The target is a DinB-like domain-containing protein from Bacillaceae, possibly a single domain of it. Its binding site spans helices and loops that mix histidines, hydrophobic side chains and charged residues.

Target sequence: MGTLKAWMDYLNSINGKEHDSFFKPYKEGKWSKAAIISHMMFWDRFFYEERLPHMLKGETLVGITAEQVEEMNKKAEEYAHSGITLQEIIDEALKYRQMLLDKLQDEDLSRTFTIKDRKISLQEYVNGEIEHDEHHLKQLKAK

The starting design, a minibinder of 63 residues: GLPFFLIFVLLLLNIDPDDESINKVTRAILTQMGEDVNDPELFARVRAEVKAEAEAEKKRKAQ

The two are predicted to dock like this:
Amino acid sequence: MGTLKAWMDYLNSINGKEHDSFFKPYKEGKWSKAAIISHMMFWDRFFYEERLPHMLKGETLVGITAEQVEEMNKKAEEYAHSGITLQEIIDEALKYRQMLLDKLQDEDLSRTFTIKDRKISLQEYVNGEIEHDEHHLKQLKAK
Amino acid sequence: GLPFFLIFVLLLLNIDPDDESINKVTRAILTQMGEDVNDPELFARVRAEVKAEAEAEKKRKAQ
């Protein structure tokens, strides 16, 4: 289950179907499923656009602030509830995940880079993303 | 429950060791996981892990 492709498989399994309930919280006090998908898309875009190019150059990356994380998540939730269709959100989520897969498929994942004061491999970063995917997939598959 | 926590803390978030920073990071992690930041047991559990990492990071930087 530990691949970036599992997210694509989930999105394809719901693609082209009506999911009116996705705009209601999946459980009281939680995000809607549409907001979860938007959240995944926004962070995939961040990974692709803001982190991956520097990682592939072996550069040192700075940490981000709690405020930056909260702002990104707020924007993702607002986007999901902006009047956009679920299909539009799914299409964008598929786009960014495919872009990541295409870029990573030919890379040596054992290569390393530095975030803050820690040296890590690209594989370790991807493993963190897979764990995040698995967390949200549980939420998306909940009744 | 914290499948992304260690990588998330190490890779994304600056953590100062003061209580205010630890609380802000705890809330950010919970929102990243799509969890209720007002759940007192979950907040306390995540906060303990954030505080432990802040202290470990401080030790590494002091060397």
């Amino acid at each position: 289950m530990g691949t970036l492709k599992a997210w694509m498989d989930y999105l394809n399994s719901i693609n082209g179907k009506e999911h009116d309930s996705f705009f209601k919280p999946y459980k009281e006090g939680k995000w809607s499923k549409a907001a979860i998908i938007s959240h995944m898309m926004f962070w995939d875009r961040f990974f692709y656009e803001e982190r991956l190019p520097h990682m592939l150059k072996g550069e040192t990356l700075v940490g981000i602030t709690a405020e930056q994380v909260e702002e990104m998540n707020k924007k993702a939730e607002e986007y999901a509830h902006s009047g956009i269709t679920l299909q539009e959100i799914i299409d964008e989520a598929l786009k960014y995940r495919q872009m990541l897969l295409d870029k990573l498929q030919d890379e040596d994942l054992s290569r390393t880079f530095t975030i803050k004061d820690r040296k890590i491999s690209l594989q370790e970063y991807v493993n963190g993303e897979i764990e995040h995917d698995e967390h949200h997939l549980k939420q998306l598959k909940a009744k | 429950g914290l499948p992304f926590f260690l990588i998330f803390v190490l890779l994304l978030l600056n953590i100062d060791p003061d209580d205010e920073s630890i609380n802000k990071v705890t809330r950010a992690i919970l929102t990243q996981m799509g969890e209720d930041v007002n759940d007192p047991e979950l907040f306390a559990r995540v906060r303990a892990e954030v505080k432990a990492e802040a202290e470990a990071e401080k030790k590494r930087k002091a060397q």

Every structure and binding change here comes from computation, not experiment. Each variant carries mutations in the incumbent, the best binder so far.

If phenylalanine 4 to arginine, asparagine 14 to aspartate and glutamine 32 to histidine were introduced, would binding suffer?

Prediction: No, it improves, and this variant becomes the incumbent. In helix 2, His32 keeps glutamine's contacts with target His39, Trp43 and His136, but hydrogen-bonds to His132 in place of Asn73. Arg4 leaves target Gly128 and grazes Glu131, while Asp14 retains a backbone bond to target Ile64. The His32 ring may suit its aromatic neighbours, but no single mutation can take the credit.

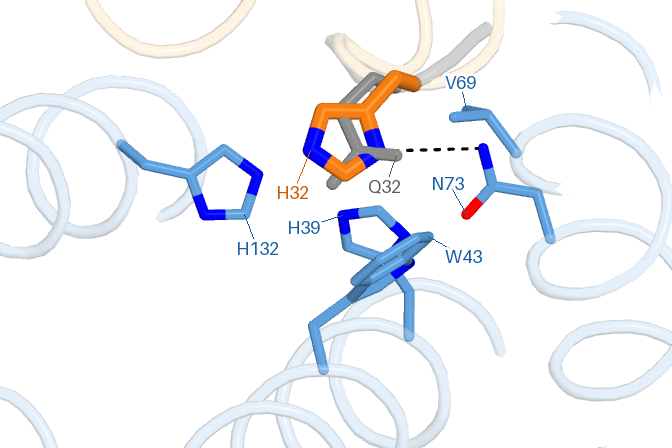
Glutamine 32 to histidine, with the old side chain gray, the new one orange, and target His39, Trp43, Asn73 and His132 blue. Only one of the repeated predictions is pictured each time, with dashes for its possible hydrogen bonds; the text counts only contacts that most of the models share.

True or false: lysine 59 to arginine strengthens binding.

Prediction: False; binding is essentially unchanged, and the incumbent stays. Neither side chain at this helix 3 position holds a contact with the target, although some contacts shift elsewhere.

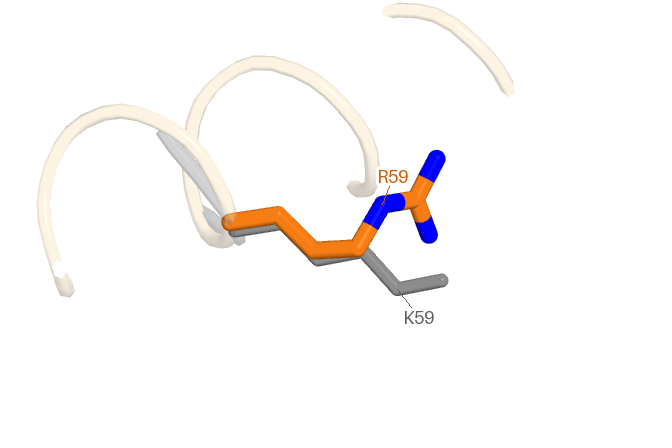
Lysine 59 to arginine, with no target residue close enough to draw.

Do leucine 13 to glutamine and threonine 31 to tyrosine compromise recognition of the target?

Prediction: No, recognition is about the same, so neither is kept. In the loop after helix 1, Gln13 loses target Val69 and Lys116 but hydrogen-bonds to the Ala66 backbone. The larger Tyr31 lies against target Trp31, Glu70, Asn73 and Lys74 and bonds to Glu77. Gains and losses may cancel.

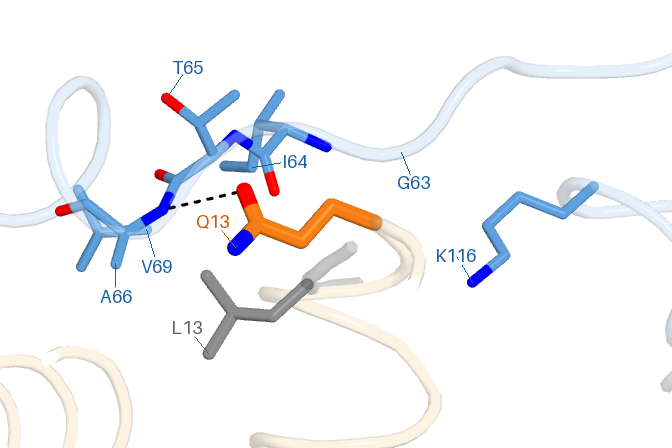
Leucine 13 to glutamine, near target Ile64, Ala66, Val69 and Lys116.

Does lysine 24 to leucine favour binding or disfavour it?

Prediction: It disfavours binding, and the incumbent stands. Lys24, in helix 2, forms a salt bridge with target Glu67, whereas neutral leucine only brushes Ala66. Losing the charge pair is the likely cost.

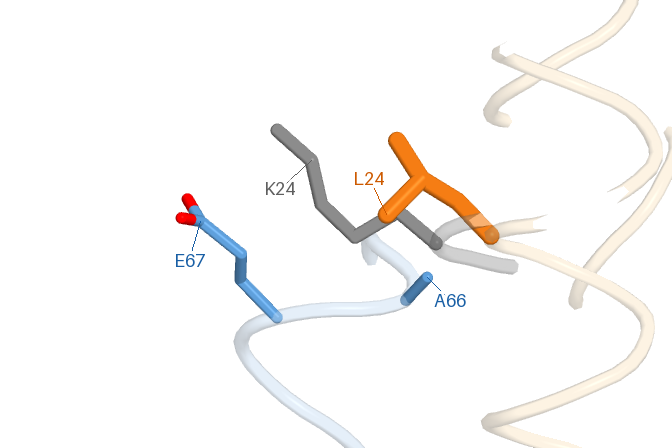
Lysine 24 to leucine, beside target Ala66 and Glu67.

If methionine 33 to leucine were introduced, would binding suffer?

Prediction: Yes, severely, so methionine stays. Met33, in helix 2, rests against target His135 while its backbone bonds to His135 and Gln139. Branched leucine may fit poorly where flexible methionine lies, but the variant cannot be placed reliably on the target, leaving the cause uncertain.

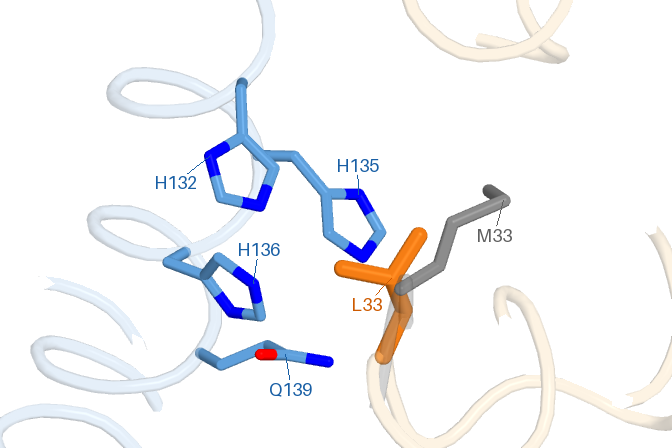
Methionine 33 to leucine, near target His132, His135, His136 and Gln139.

True or false: leucine 12 to valine with alanine 28 to tryptophan strengthens binding.

Prediction: False; binding gets much weaker, and both are dropped. Leu12 touches target Ile115 and shares a backbone bond with Ile64, while Ala28 nestles against target Ala66, Val69 and Glu70. Tryptophan may be too bulky there, though no dependable binding arrangement emerges and valine could also contribute.

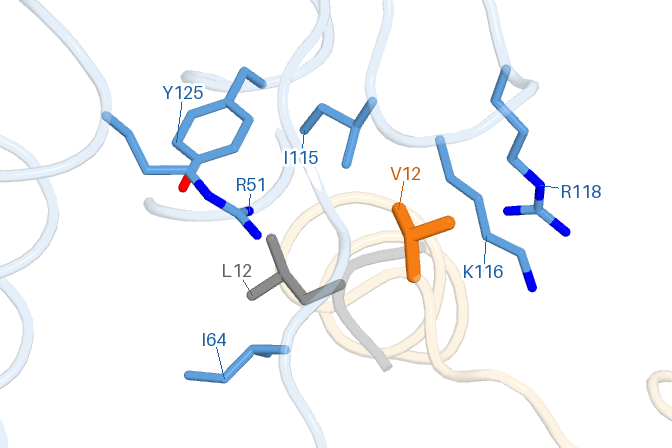
Leucine 12 to valine, near target Ile64, Ile115 and Tyr125.

Do phenylalanine 5 to leucine and leucine 13 to isoleucine compromise recognition?

Prediction: No, recognition improves, and both enter the incumbent. In helix 1, Leu5 covers target Glu131, His132 and His135 as phenylalanine does, but without the backbone bond to Glu131, which binder Gly1 and Arg4 now engage. Ile13 keeps target Val69 and Lys116 while releasing Ile64. The smaller Leu5 may let the helix settle better, but its effect is not isolated.

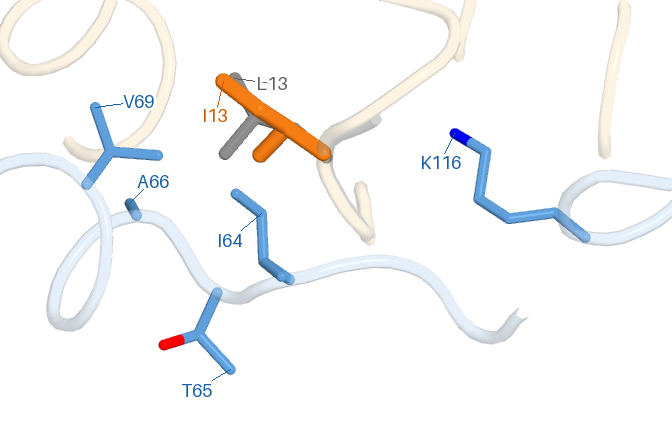
Leucine 13 to isoleucine, near target Ile64, Val69 and Lys116.

Does aspartate 14 to asparagine favour binding or disfavour it?

Prediction: Neither, it seems, so aspartate remains. Both loop residues touch target Gly63 and pair with the Ile64 backbone. Asparagine adds a hydrogen bond to Gly63, while binder Leu11 loses one to target Lys116. The negative charge appears dispensable.

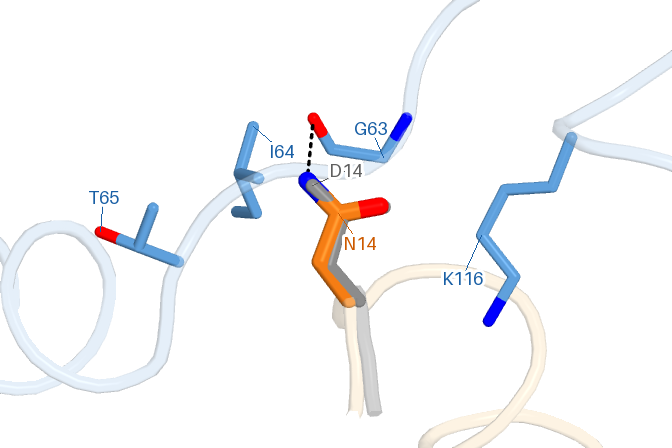
Aspartate 14 to asparagine, beside target Gly63, Ile64, Thr65 and Lys116.

If leucine 11 to tryptophan, isoleucine 13 to tryptophan and histidine 32 to valine were introduced, would binding suffer?

Prediction: Yes, greatly, and the incumbent holds. Trp11 abandons target Ile115, Lys116, Arg118 and Ile120 for Ile64, and Trp13 makes only glancing contacts. Val32 retains backbone bonds but loses target Trp43, Val69 and Asn73. The tryptophans may be too large, and valine's side chain cannot hydrogen-bond; any of these could matter.

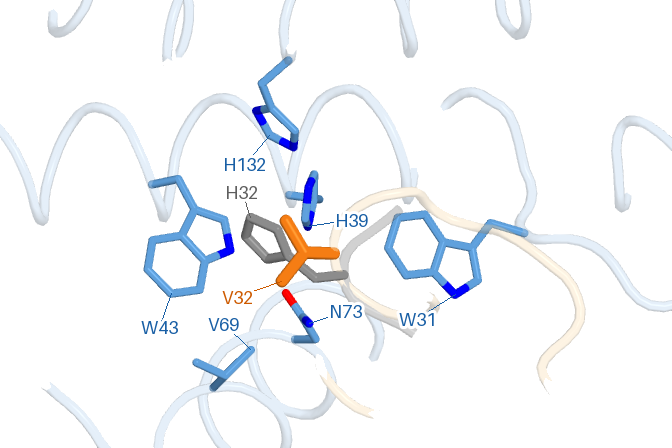
Histidine 32 to valine, among target His39, Trp43, Val69, Asn73 and His132.

True or false: histidine 32 to asparagine strengthens binding.

Prediction: False; binding gets weaker, so histidine stays. Asn32 hydrogen-bonds to target Trp43 and Asn73, but loses the bond to His132 and the close fit against His39, Trp43 and His132. This lone mutation suggests that the pocket rewards a ring's packing as well as polarity.

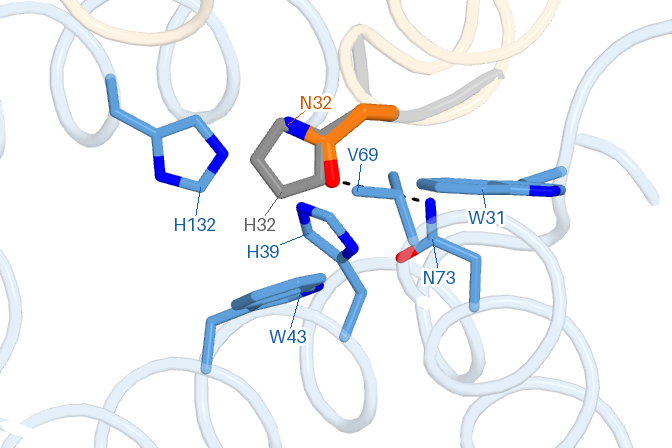
Histidine 32 to asparagine, among target His39, Trp43, Asn73 and His132.

Do phenylalanine 8 to arginine, leucine 10 to aspartate and isoleucine 13 to phenylalanine compromise recognition?

Prediction: Yes, badly, and none is kept. Phe8 lies across target Tyr125, Gly128 and Glu129, whereas Arg8 finds no lasting partner. Asp10 gains a salt bridge to target Arg51 and a bond to Tyr125, but approaches the similarly negative Glu129. Phe13 broadens its contacts. Putting charges into hydrophobic helix 1 plausibly outweighs these gains.

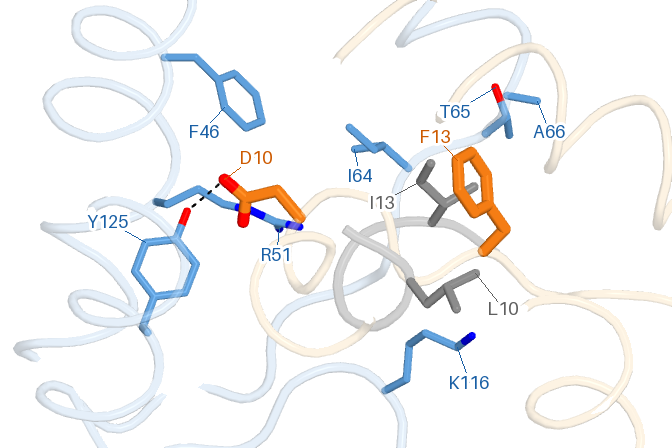
Isoleucine 13 to phenylalanine and leucine 10 to aspartate, near target Arg51, Ile64, Lys116 and Tyr125.

Do leucine 5 to phenylalanine, leucine 11 to lysine and arginine 60 to lysine favour binding or disfavour it?

Prediction: They disfavour it, leaving the incumbent in place. Phe5 lacks leucine's contact with target His135, Lys11 loses target Ile115 and Ile120, and Lys60 gives up the salt bridge to target Asp117. Lysine seems ill suited to a hydrophobic patch beside positive target Arg118, though the blame cannot be apportioned.

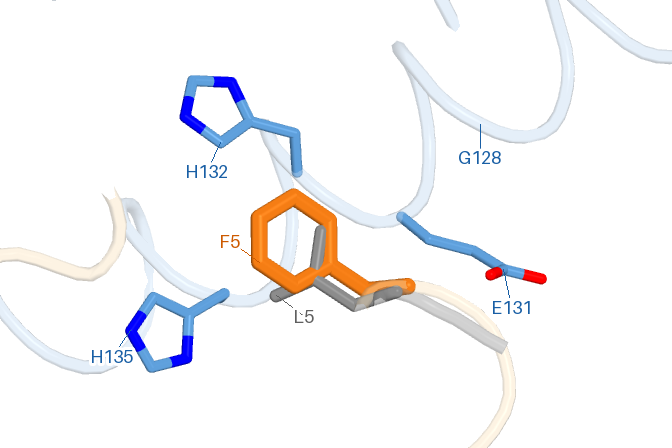
Leucine 5 to phenylalanine, near target Gly128, Glu131, His132 and His135.

If valine 9 to leucine were introduced, would binding suffer?

Prediction: No, it improves, giving a new incumbent. Neither residue steadily contacts the target, and the only gain is binder Asp14 settling against target Ile64, so the contacts explain little. Leucine generally suits helices better than valine and might steady helix 1.

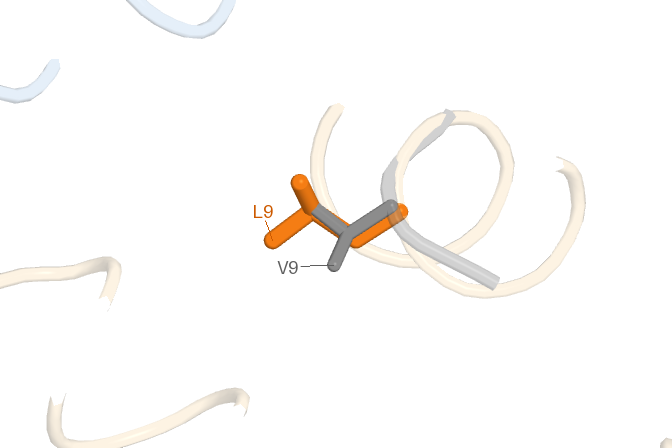
Valine 9 to leucine, with no target residue within drawing range.

True or false: combining methionine 33 to tyrosine, glycine 34 to tryptophan and aspartate 36 to threonine strengthens binding.

Prediction: False; binding gets far weaker, and the variant is discarded. Positions 33 and 34 both lose backbone bonds to target Gln139, with Trp34 bonding to target Lys30 instead. Thr36, like aspartate, only skims that lysine. Bulky rings may distort the turn out of helix 2, where glycine's flexibility could matter.

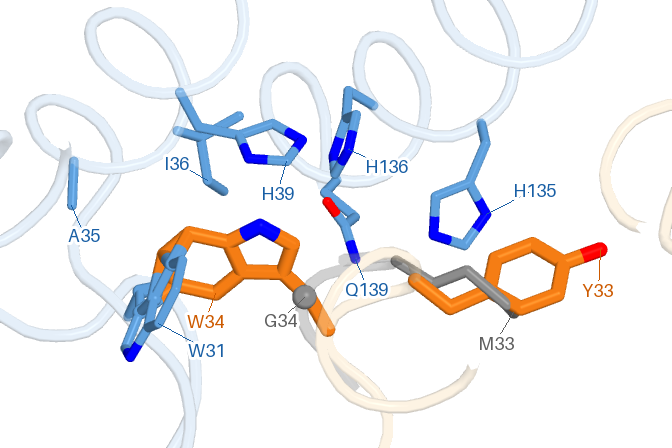
Glycine 34 to tryptophan and methionine 33 to tyrosine, near target Trp31, His39, His135 and Gln139.

Does asparagine 38 to aspartate compromise recognition?

Prediction: No, recognition is essentially unaffected, and the incumbent stays. This loop position has no persistent target contact in either form, so the added charge probably goes unfelt.

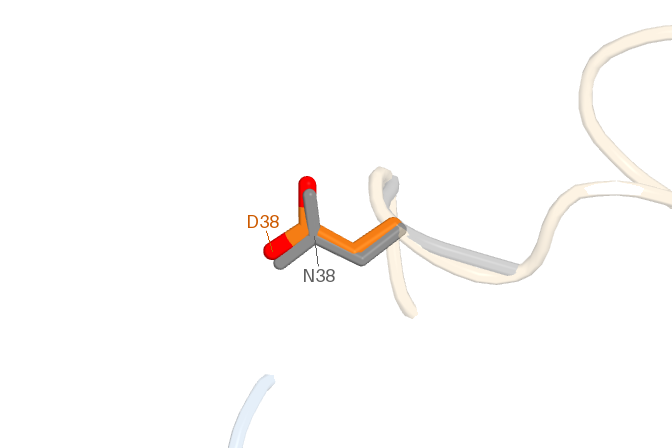
Asparagine 38 to aspartate, with no target residue near enough to show.

Do glycine 1 to serine, arginine 4 to glycine and aspartate 14 to proline favour binding or disfavour it?

Prediction: They strongly disfavour it, and all are dropped. Target Glu131 loses its hydrogen bond to the binder's first residue and its salt bridge to binder Arg4. Pro14 loses target Gly63 and Ile64, perhaps because proline has a constrained backbone with no amide hydrogen. Either region could account for the decline.

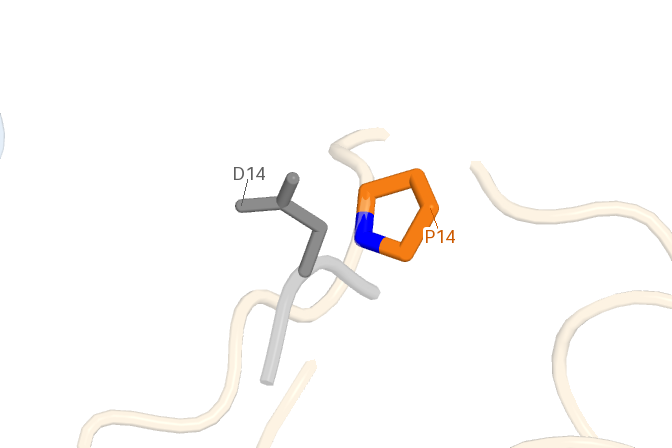
Aspartate 14 to proline, with the old binder overlaid on the new pose and no target residue close enough to draw.

If glycine 1 to serine and lysine 61 to arginine were introduced, would binding suffer?

Prediction: No, it holds about steady, and the incumbent is retained. Ser1 keeps the bond to target Glu131, which uses the binder's backbone, and position 61 in helix 3 has no stable target contact either way. Serine alone therefore seems unlikely to explain the previous variant's decline.

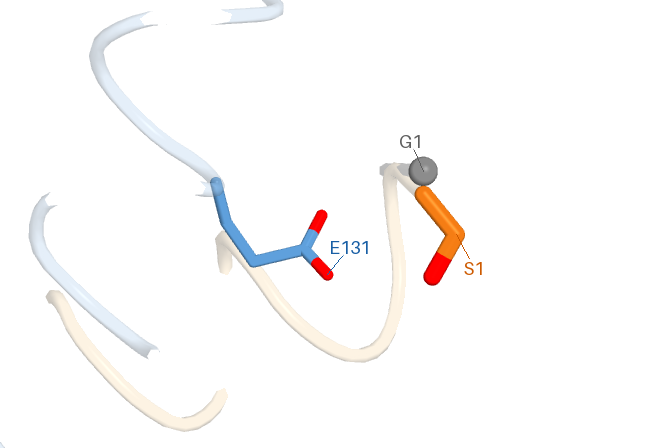
Glycine 1 to serine, beside target Glu131.

The best design overall is the incumbent established by valine 9 to leucine. It also carries phenylalanine 4 to arginine, phenylalanine 5 to leucine, leucine 13 to isoleucine, asparagine 14 to aspartate and glutamine 32 to histidine. It is predicted to bind far better than the starting design, with a confidently modelled interface.

Final sequence: GLPRLLIFLLLLIDIDPDDESINKVTRAILTHMGEDVNDPELFARVRAEVKAEAEAEKKRKAQ

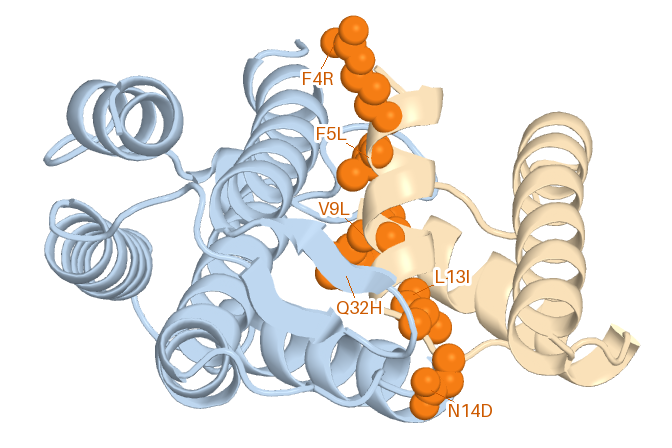
The final complex, with the target pale blue, the binder pale orange and side chains that differ from the start as orange spheres.

The predictions favour a largely hydrophobic helix 1: leucine at 5 against target His132 and His135, phenylalanine at 8 against target Tyr125, and leucine at 11 against target Ile115 and Ile120. Binder Arg4 pairs with target Glu131, Ile13 meets target Val69, and the backbone at binder positions 12 and 14 bonds to target Ile64. These preferences rest mostly on combined mutations. Single mutations show that position 14 accepts aspartate or asparagine, and that leucine is preferred to valine at 9, apparently indirectly.

In helix 2, the clearest predicted preferences are a positive charge at 24 for target Glu67, histidine at 32 to fill and hydrogen-bond within the pocket of target His39, Trp43, Asn73 and His132, and methionine at 33 against target His135. Small residues at 28 and 34 look prudent. Binder Glu35, Glu57 and Arg60 add salt bridges to target Lys30, Lys116 and Asp117 respectively, though none is tested alone.

The predictions argue against leucine at 24 or 33 and asparagine at 32. Less directly, they warn against charges at 8, 10 and 11, tryptophan at 11, 13, 28 or 34, and glycine at 4 or proline at 14.